One leucine in the ComK protein of Anaerobranca lies within reach of all three binding loops (CDRs) of the nanobody studied here. All structures and effects on binding below come from prediction, not from laboratory tests.

Target: MKKNDLGKIIREIAAIIPIYLPGRGIASQIHLKKGEVLLDKRDSKKIVADLAALLAVDLGGLKKFVRLKLNIRNTVPLPLNPELLFVPIRVRKPVVPRDCATGYFNYFCIEDVLEKDKFAQIILVDGKKIDTIQRERTIRNTILFANLAYREWQFNYVNPFVKGVGKELYKSAKLEMIKNIMEDDFRY

Starting nanobody: QVQLQESGGGLVQAGGSLRLSCAASGSTFRRGSFGWYRQAPGKEREFVATIFWLGDADYADSVKGRFTISRDNAKNTVYLQMNSLKPEDTAVYYCAVYGSGGWSGPFEFDYWGQGTQVTVSS

A model of the two together, with the target as the first chain:
């Protein structure tokens, strides 16, 4: 059965972009690292949920963890595994009620963010440019929060299992996290 | 750049069958993601069928049970098998490919064919 073949491409996913198929409704483009683009019947949120299930990730629990650690209330970055960290960016206005307008970009596949008119484009590692409806500063802040979420996630899965020596690594990682929050490498 | 060429259109009596083909060229695509749309004179283009990368398909209500979309990834070709044709199926049929080309917005298909005429007589 070909039900949920996402496992075959999971290491190749660069972005999941919600689209509207005229006359049919909502679907998604799955952008792969090497340039192939797949049309998937599911909306982008459903694909992310199915990926989390394939990775045995409790998505609800992960969202609560990220919200608590970063003290944020909105759509949150999603570290699903060491190679897959979704950065949620709005890419279009909803066409119908409950339309998912959020694109999910793999943090590790974001090459750059460039201004375009009043919004910004995300540049993927294969050179593709994906239009968004968010300003460059907003996107860069979301990328920063994704990095912080990833570091908190790694720390909680790695550091609690390293006795003794882990206390110094924990202190160093926490200080690095604070430094990264204060660092202005995407600003001005 | 992908080029799309539809074929298989023609004149057929009501109740008859036709099979449309859409061959893609110019770049390699895998697990092809295709749509069929149609436009009758004086009407807006309407959705007919879509095949997704996993091979599942959706159809417009007006064609469910009569039309079948399929693909041959080795030939980079998609097919629309049209059975039990009705005069209201008369239209130019367009093939469209999603997601292999340009940086179009979320409301536009990447590539379209030139269309093939299907005429169903009473």
């Amino acid at each position: 059965m070909k039900k949920n073949d996402l496992g075959k491409i999971i290491r190749e996913i660069a972005a999941i972009i919600p689209i509207y198929l005229p006359g049919r409704g909502i679907a998604s483009q799955i952008h792969l690292k090497k340039g192939e683009v797949l049309l998937d019947k599911r909306d982008s949120k459903k694909i992310v949920a199915d990926l989390a299930a394939l990775l045995a990730v409790d998505l609800g629990g992960l969202k609560k963890f990220v919200r608590l650690k970063l003290n944020i209330r909105n759509t949150v970055p999603l570290p699903l595994n060491p190679e897959l960290l979704f950065v949620p960016i709005r890419v279009r206005k909803p066409v119908v009620p409950r339309d998912c307008a959020t694109g999910y970009f793999n943090y590790f596949c974001i090459e750059d963010v460039l201004e375009k008119d009043k919004f910004a484009q995300i540049i993927l590692v294969d050179g593709k440019k994906i239009d968004t409806i968010q300003r460059e500063r907003t996107i860069r802040n979301t990328i920063l929060f994704a990095n912080l979420a990833y570091r908190e996630w790694q720390f909680n899965y790695v550091n609690p299992f390293v006795k003794g020596v882990g206390k110094e690594l924990y202190k160093s990682a926490k200080l690095e996290m604070i430094k990264n929050i204060m660092e202005d490498d995407f600003r001005y | 750049q992908v080029q799309l060429q539809e074929s298989g259109g023609g004149l057929v009596q009501a109740g008859g069958s036709l099979r449309l083909s859409c061959a893609a060229s110019g770049s390699t695509f895998r697990r092809g993601s295709f749509g069929w749309y149609r436009q009758a004179p004086g009407k807006e283009r309407e959705f007919v069928a879509t095949i997704f990368w996993l091979g599942d398909a959706d159809y417009a209500d007006s064609v469910k049970g009569r039309f079948t979309i399929s693909r041959d990834n080795a030939k980079n070709t998609v097919y629309l098998q049209m059975n039990s044709l009705k005069p209201e199926d008369t239209a130019v049929y367009y093939c469209a490919v999603y997601g292999s080309g340009g940086w179009s917005g979320p409301f536009e298909f990447d590539y379209w064919g030139q269309g093939t005429q299907v005429t169903v007589s009473s």

That leucine is the target's L39. Numbering runs sequentially along each chain, without an antibody scheme. Each trial alters the nanobody and is compared with the best design so far; only improvements are kept.

## Trial 1: Y98F/W103A

In CDR3, Y98 rests against the target's L21 and L39, and W103 against I130. With both replaced, computed binding holds steady. F98 meets Q29, while A103 only grazes K129 and I130, suggesting that the tyrosine hydroxyl and the tryptophan ring are dispensable at this stage.

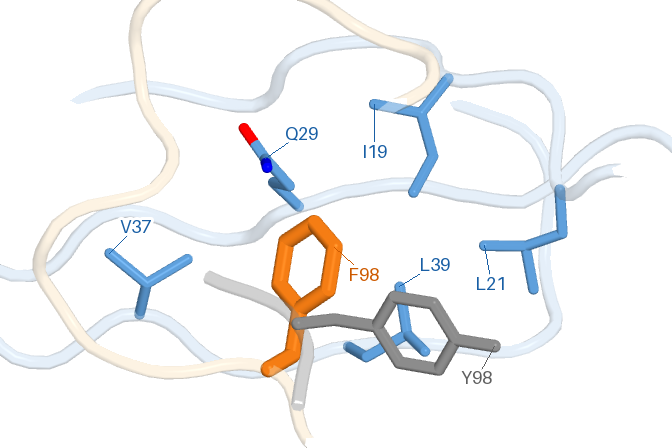
Y98F near target L21, Q29 and L39, with the old side chain gray, the new one orange and target residues blue. In every panel, a dashed line is a polar contact in that particular model; the description keeps to bonds found in a majority of the models.

## Trial 2: F52W

F52 in CDR2 contacts the target's L21, L39, D40 and K41. Tryptophan leaves computed binding about level. It adds R24 and A27, and the salt bridge to target K41 passes from nanobody D58 to D56. A larger ring apparently fits without adding much.

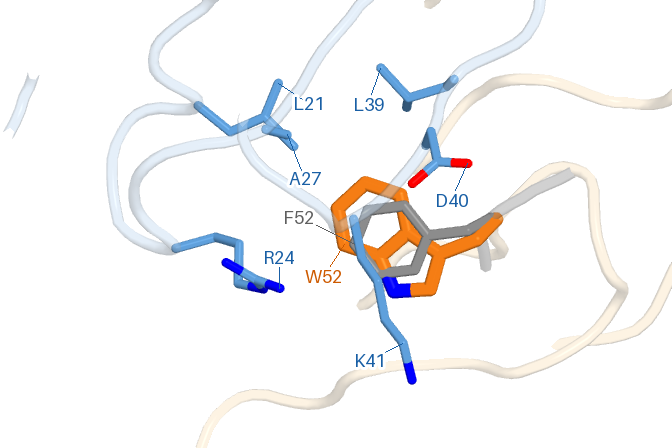
F52W with target L21, R24, A27 and L39.

## Trial 3: S33G/W53L

S33 in CDR1 hydrogen-bonds to the backbone of target L39. W53 in CDR2 lies against D5, I9 and L38 to D40, hydrogen-bonding to D40 and, backbone to backbone, to L39. Computed binding goes down sharply. No reliable binding arrangement emerges, and either change could be responsible.

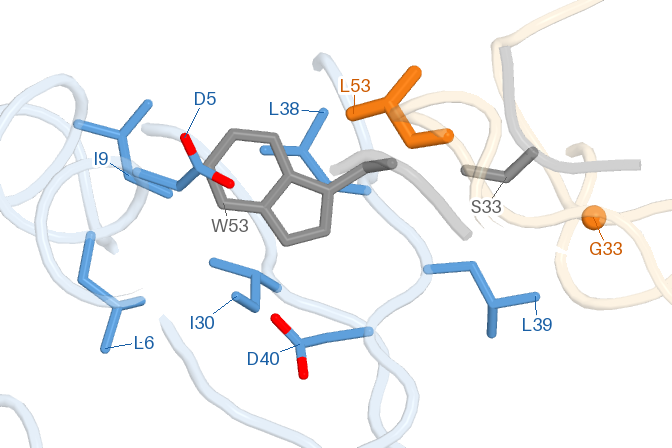
S33G/W53L with target D5, I9, L39 and D40.

## Trial 4: F52M

Methionine replaces the ring that sits against target L21 and L39. Computed binding goes far down, and the model cannot place the nanobody with confidence. Since tryptophan is tolerated, a flat, rigid side chain probably matters more than greasiness alone.

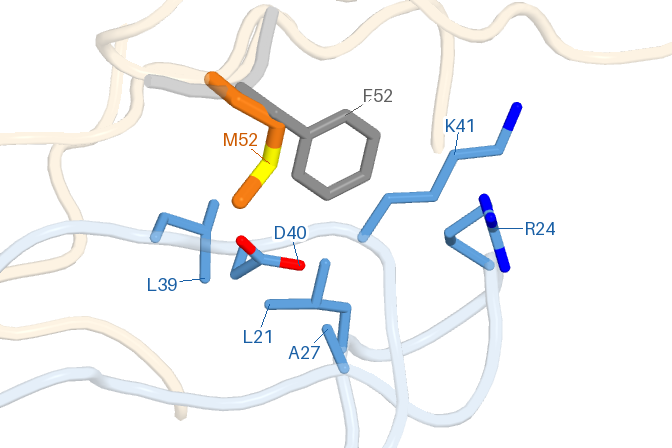
F52M laid onto the earlier pose, with target L21, L39 and K41.

## Trial 5: R30V

R30 in CDR1 only brushes the target's E36. With valine, computed binding is essentially unchanged. The nanobody shifts, V30 skims V37, and nanobody P106 leaves I19. This side chain seems peripheral.

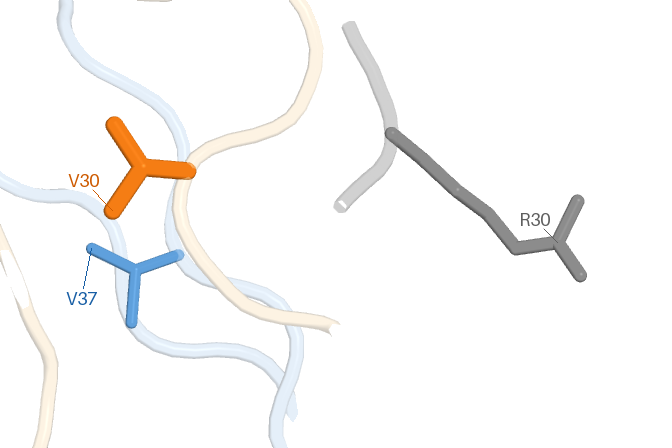
R30V near target V37, with the old nanobody laid onto the new pose.

## Trial 6: W53M

This change alone removes the ring lying between the target's helix at I9 and strand at L38. Computed binding goes down steeply, leaving no dependable pose. Methionine likely cannot cover that surface, and it lacks the ring NH that can donate a hydrogen bond to D40.

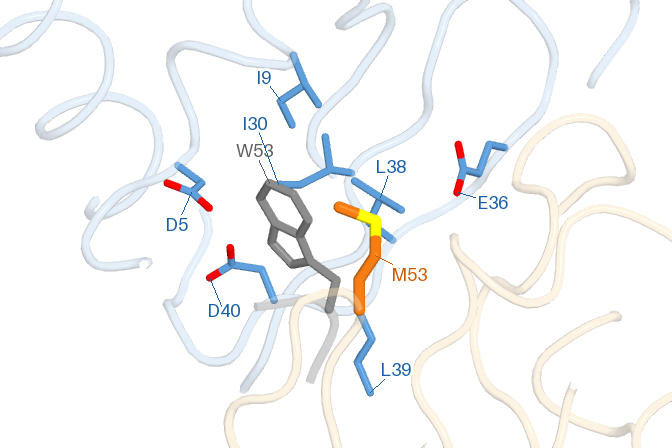
W53M laid onto the earlier pose, with target I9, L38 and D40.

## Trial 7: R31Y/S33T

R31 in CDR1 forms a salt bridge with target E36 and leans on L38, while S33 touches L39. Together, the changes send computed binding far down. The pose becomes uncertain; the lost charge or crowding by threonine could explain it.

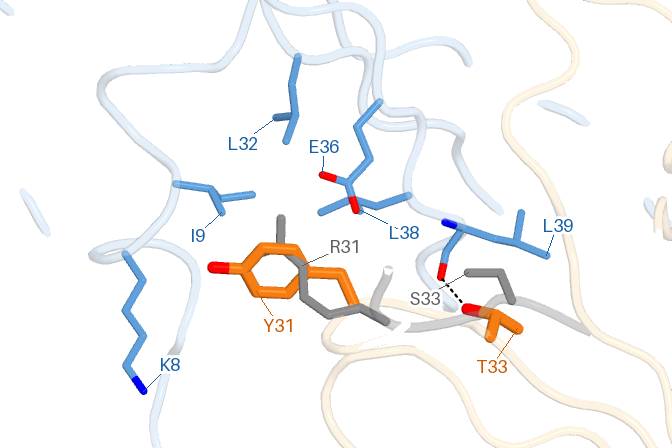
R31Y/S33T with target E36, L38 and L39.

## Trial 8: W53N

Asparagine replaces the tryptophan that hydrogen-bonds to target D40 and covers I9 and L38. Computed binding goes down heavily, and no convincing complex forms. A hydrogen-bond donor without a broad nonpolar face appears insufficient.

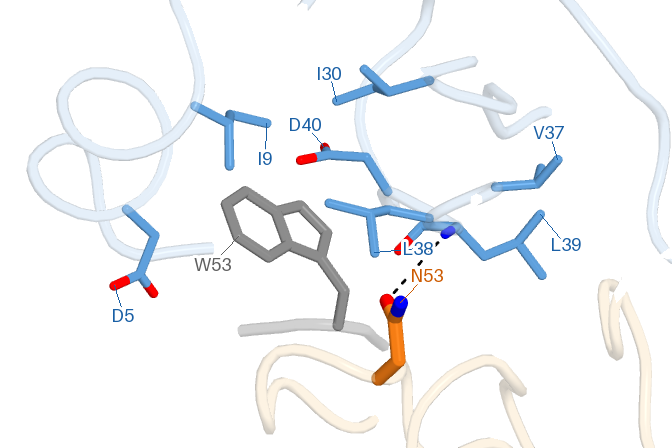
W53N with target I9, L38 and D40.

## Trial 9: F52L/F109S

F52 contacts target L21 and L39, and F109 in CDR3 rests on P22. Replacing both takes computed binding a long way down. The model finds no trustworthy pose, which fits a need for a ring at 52, though F109S may contribute.

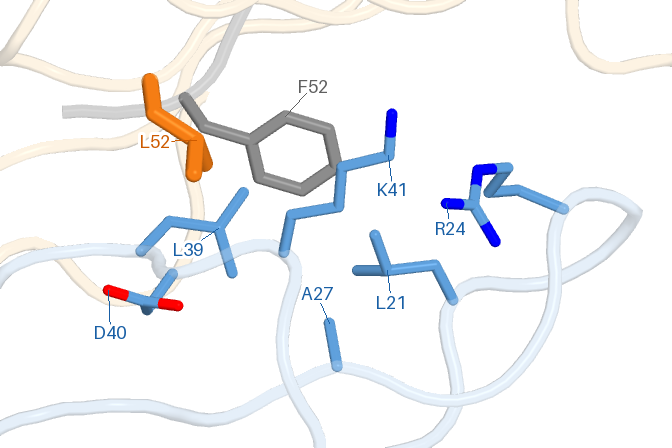
F52L laid onto the earlier pose, with target L21, L39 and K41.

## Trial 10: G101K

G101 in CDR3 makes no lasting contact with the target. With lysine, computed binding goes up, and this becomes the best design so far. K101 makes no lasting contact either, but nanobody Y98 trades L21 for packing and a hydrogen bond with Q29, and P106 leaves I19. Replacing a flexible glycine may reshape the loop, though the contacts do not settle the cause.

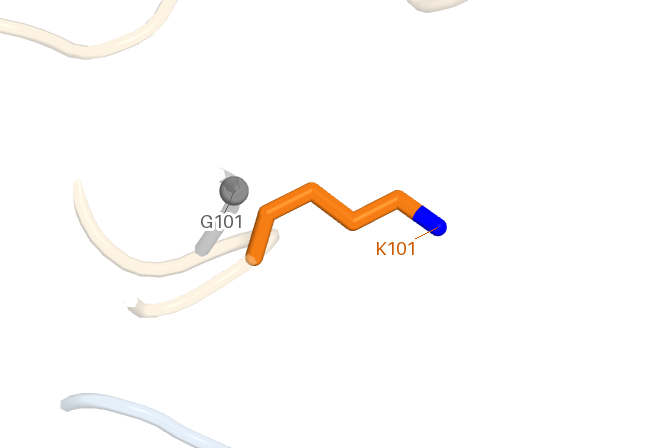
G101K, with no target residue close enough to draw.

## Trial 11: W53V

On the G101K design, W53 still spans target D5, I9 and L38 to D40. Valine brings computed binding down drastically. No clear pose remains, presumably because a short, branched side chain leaves that surface uncovered.

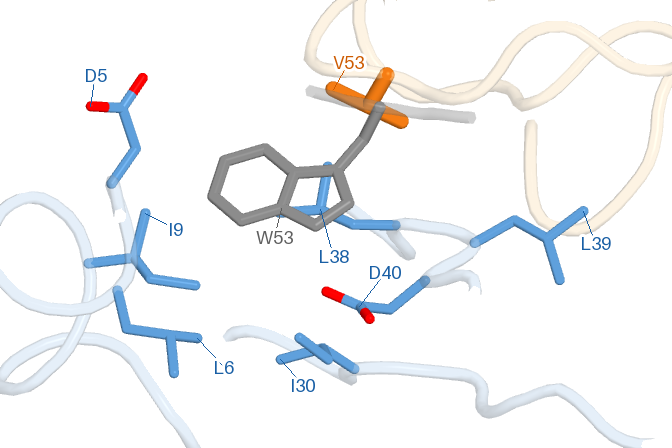
W53V laid onto the earlier pose, with target D5, I9 and L38.

## Trial 12: W53Y

Tyrosine now takes the place of the tryptophan against target D5, I9 and L38. Computed binding goes down, though less than with the other replacements. Y53 keeps the hydrogen bonds to L39 and D40 and touches I30, but loses D5 and I9. A polar aromatic seems to do part of the job, with tryptophan better shaped to meet the helix.

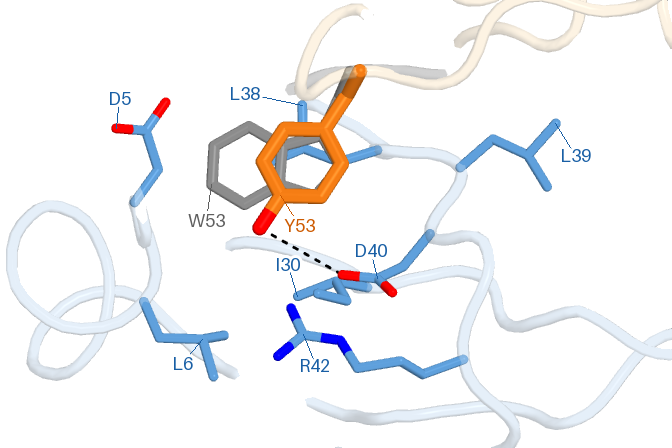
W53Y with target D5, I30, L39 and D40.

## Trial 13: R31F/W53Q

R31 pairs with target E36, and W53 bonds to L39 and D40. Computed binding goes down greatly, with no credible placement. W53Q could suffice, given the other results at 53, so this says little about R31.

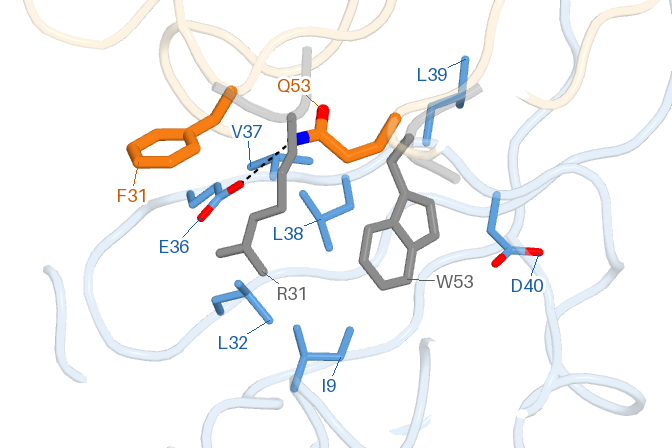
R31F/W53Q with target E36, L38 and D40.

## Trial 14: F107Q

F107 in CDR3 now lies against target I19. Computed binding stays much the same with glutamine. Q107 finds no stable partner, while nanobody E108 reaches L21 and P22 and F52 reaches R24, perhaps compensating.

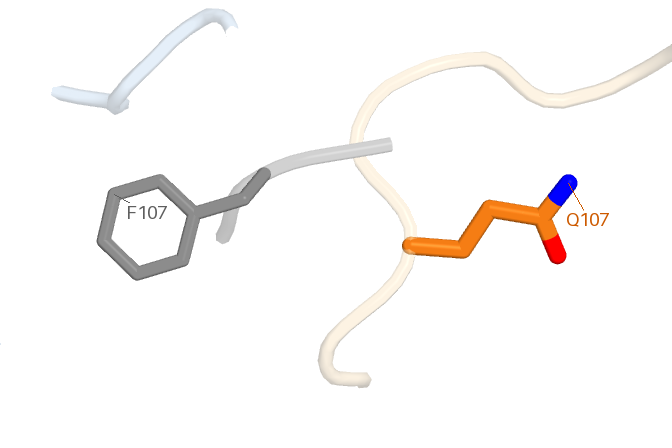
F107Q, with the old nanobody laid onto the new pose and no target residue close enough to draw.

## Trial 15: Y98N

Y98 hydrogen-bonds to target Q29 and contacts V37. With asparagine, computed binding goes down severely and the pose is unresolved. Phenylalanine is tolerated in trial 1, so the ring probably matters more than the hydrogen bond.

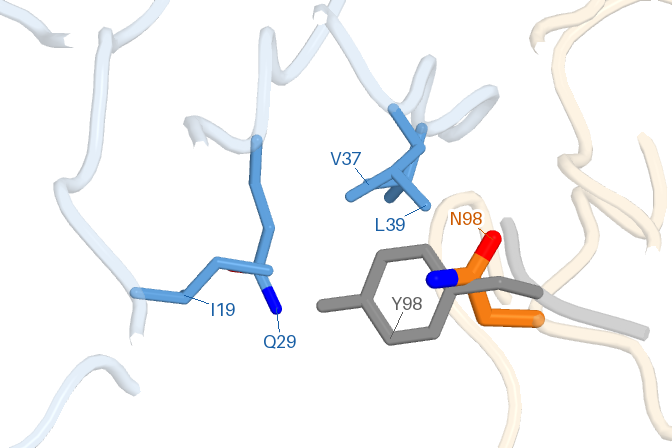
Y98N laid onto the earlier pose, with target Q29, V37 and L39.

## Trial 16: S33G/P106T

S33 now simply rests on target L39, and P106 in CDR3 hardly reaches Y20. Computed binding goes up, and both changes join G101K. G33 only grazes L39 and T106 has no persistent contact, but nanobody R31 settles against E36, and W103 gains I17 and a hydrogen bond to the V91 backbone. Added flexibility may let the loops resettle, although neither change can be credited alone. S33G's presence here points to W53L as the likelier problem in trial 3.

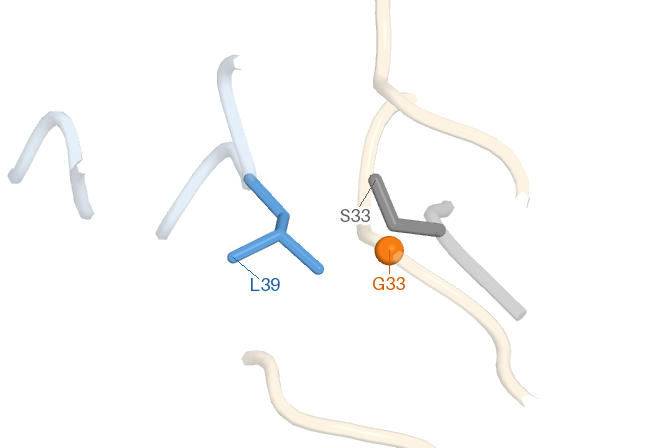
S33G beside target L39.

## Trial 17: F107D

In the updated design, F107 contacts target I19, L21, P22 and L39. Aspartate makes computed binding go up, and it is carried forward. D107 lies against I19 and Y20, hydrogen-bonds to the Y20 backbone and forms a salt bridge with R92. Elsewhere, nanobody R31, Y37 and T50 gain contacts, while Y98 loses its hydrogen bond to Q29. Neutral glutamine brings no gain in trial 14, so the negative charge is a plausible reason.

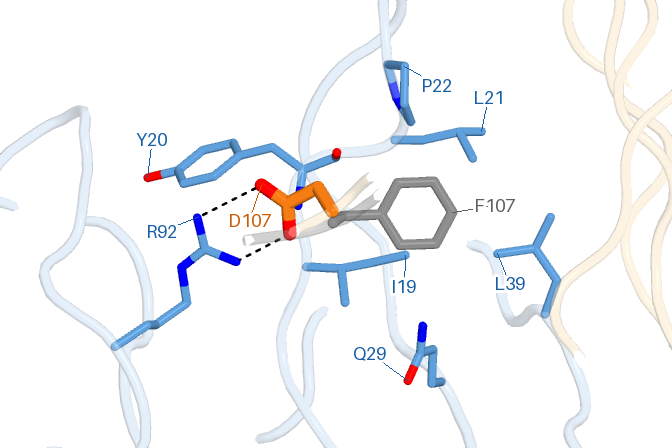
F107D with target I19, Y20 and R92.

## Trial 18: G32V

G32 in CDR1 hydrogen-bonds through its backbone to target E36. Computed binding goes down with valine. V32 barely reaches V37, the backbone bonds from positions 31 and 32 to E36 disappear, and nanobody T50 and Y98 lose L21 and Q29, respectively. Valine likely cannot adopt the loop shape that glycine allows.

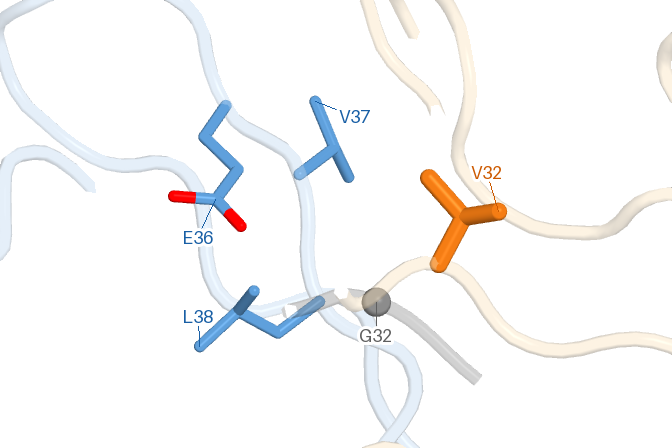
G32V with target E36, V37 and L38.

## What this target wants

The best design overall, from trial 17, carries S33G/G101K/P106T/F107D. Its computed binding is far above the starting design's, and its interface is predicted with confidence.

Final nanobody: QVQLQESGGGLVQAGGSLRLSCAASGSTFRRGGFGWYRQAPGKEREFVATIFWLGDADYADSVKGRFTISRDNAKNTVYLQMNSLKPEDTAVYYCAVYGSKGWSGTDEFDYWGQGTQVTVSS

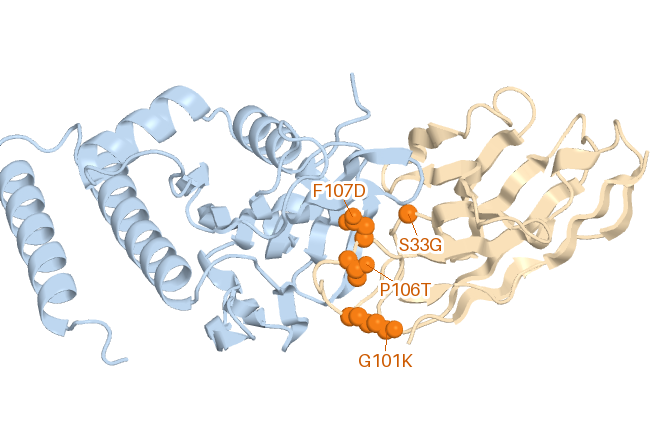
The final complex, with the target pale blue, the nanobody pale orange and the changed side chains as orange spheres.

The predictions favor an aromatic core around the target's L21 and L39: tryptophan at nanobody position 53, phenylalanine or tryptophan at 52, and tyrosine or perhaps phenylalanine at 98. Framework Y37 and F47, with F109, cover target P22 to R24, and W103 reaches I17, I19 and K129 to D131, though none of these is tested alone.

Around that core, the modelled interface pairs opposite charges: nanobody R31 with target E12 and E36, D58 with R24 and K41, and D107 with R92. The predictions also favor glycine at 32, lysine at 101, and G33 together with T106, a reminder that residues with little contact can matter. They argue against non-aromatic side chains at 52, 53 or 98, and against a branched side chain at 32.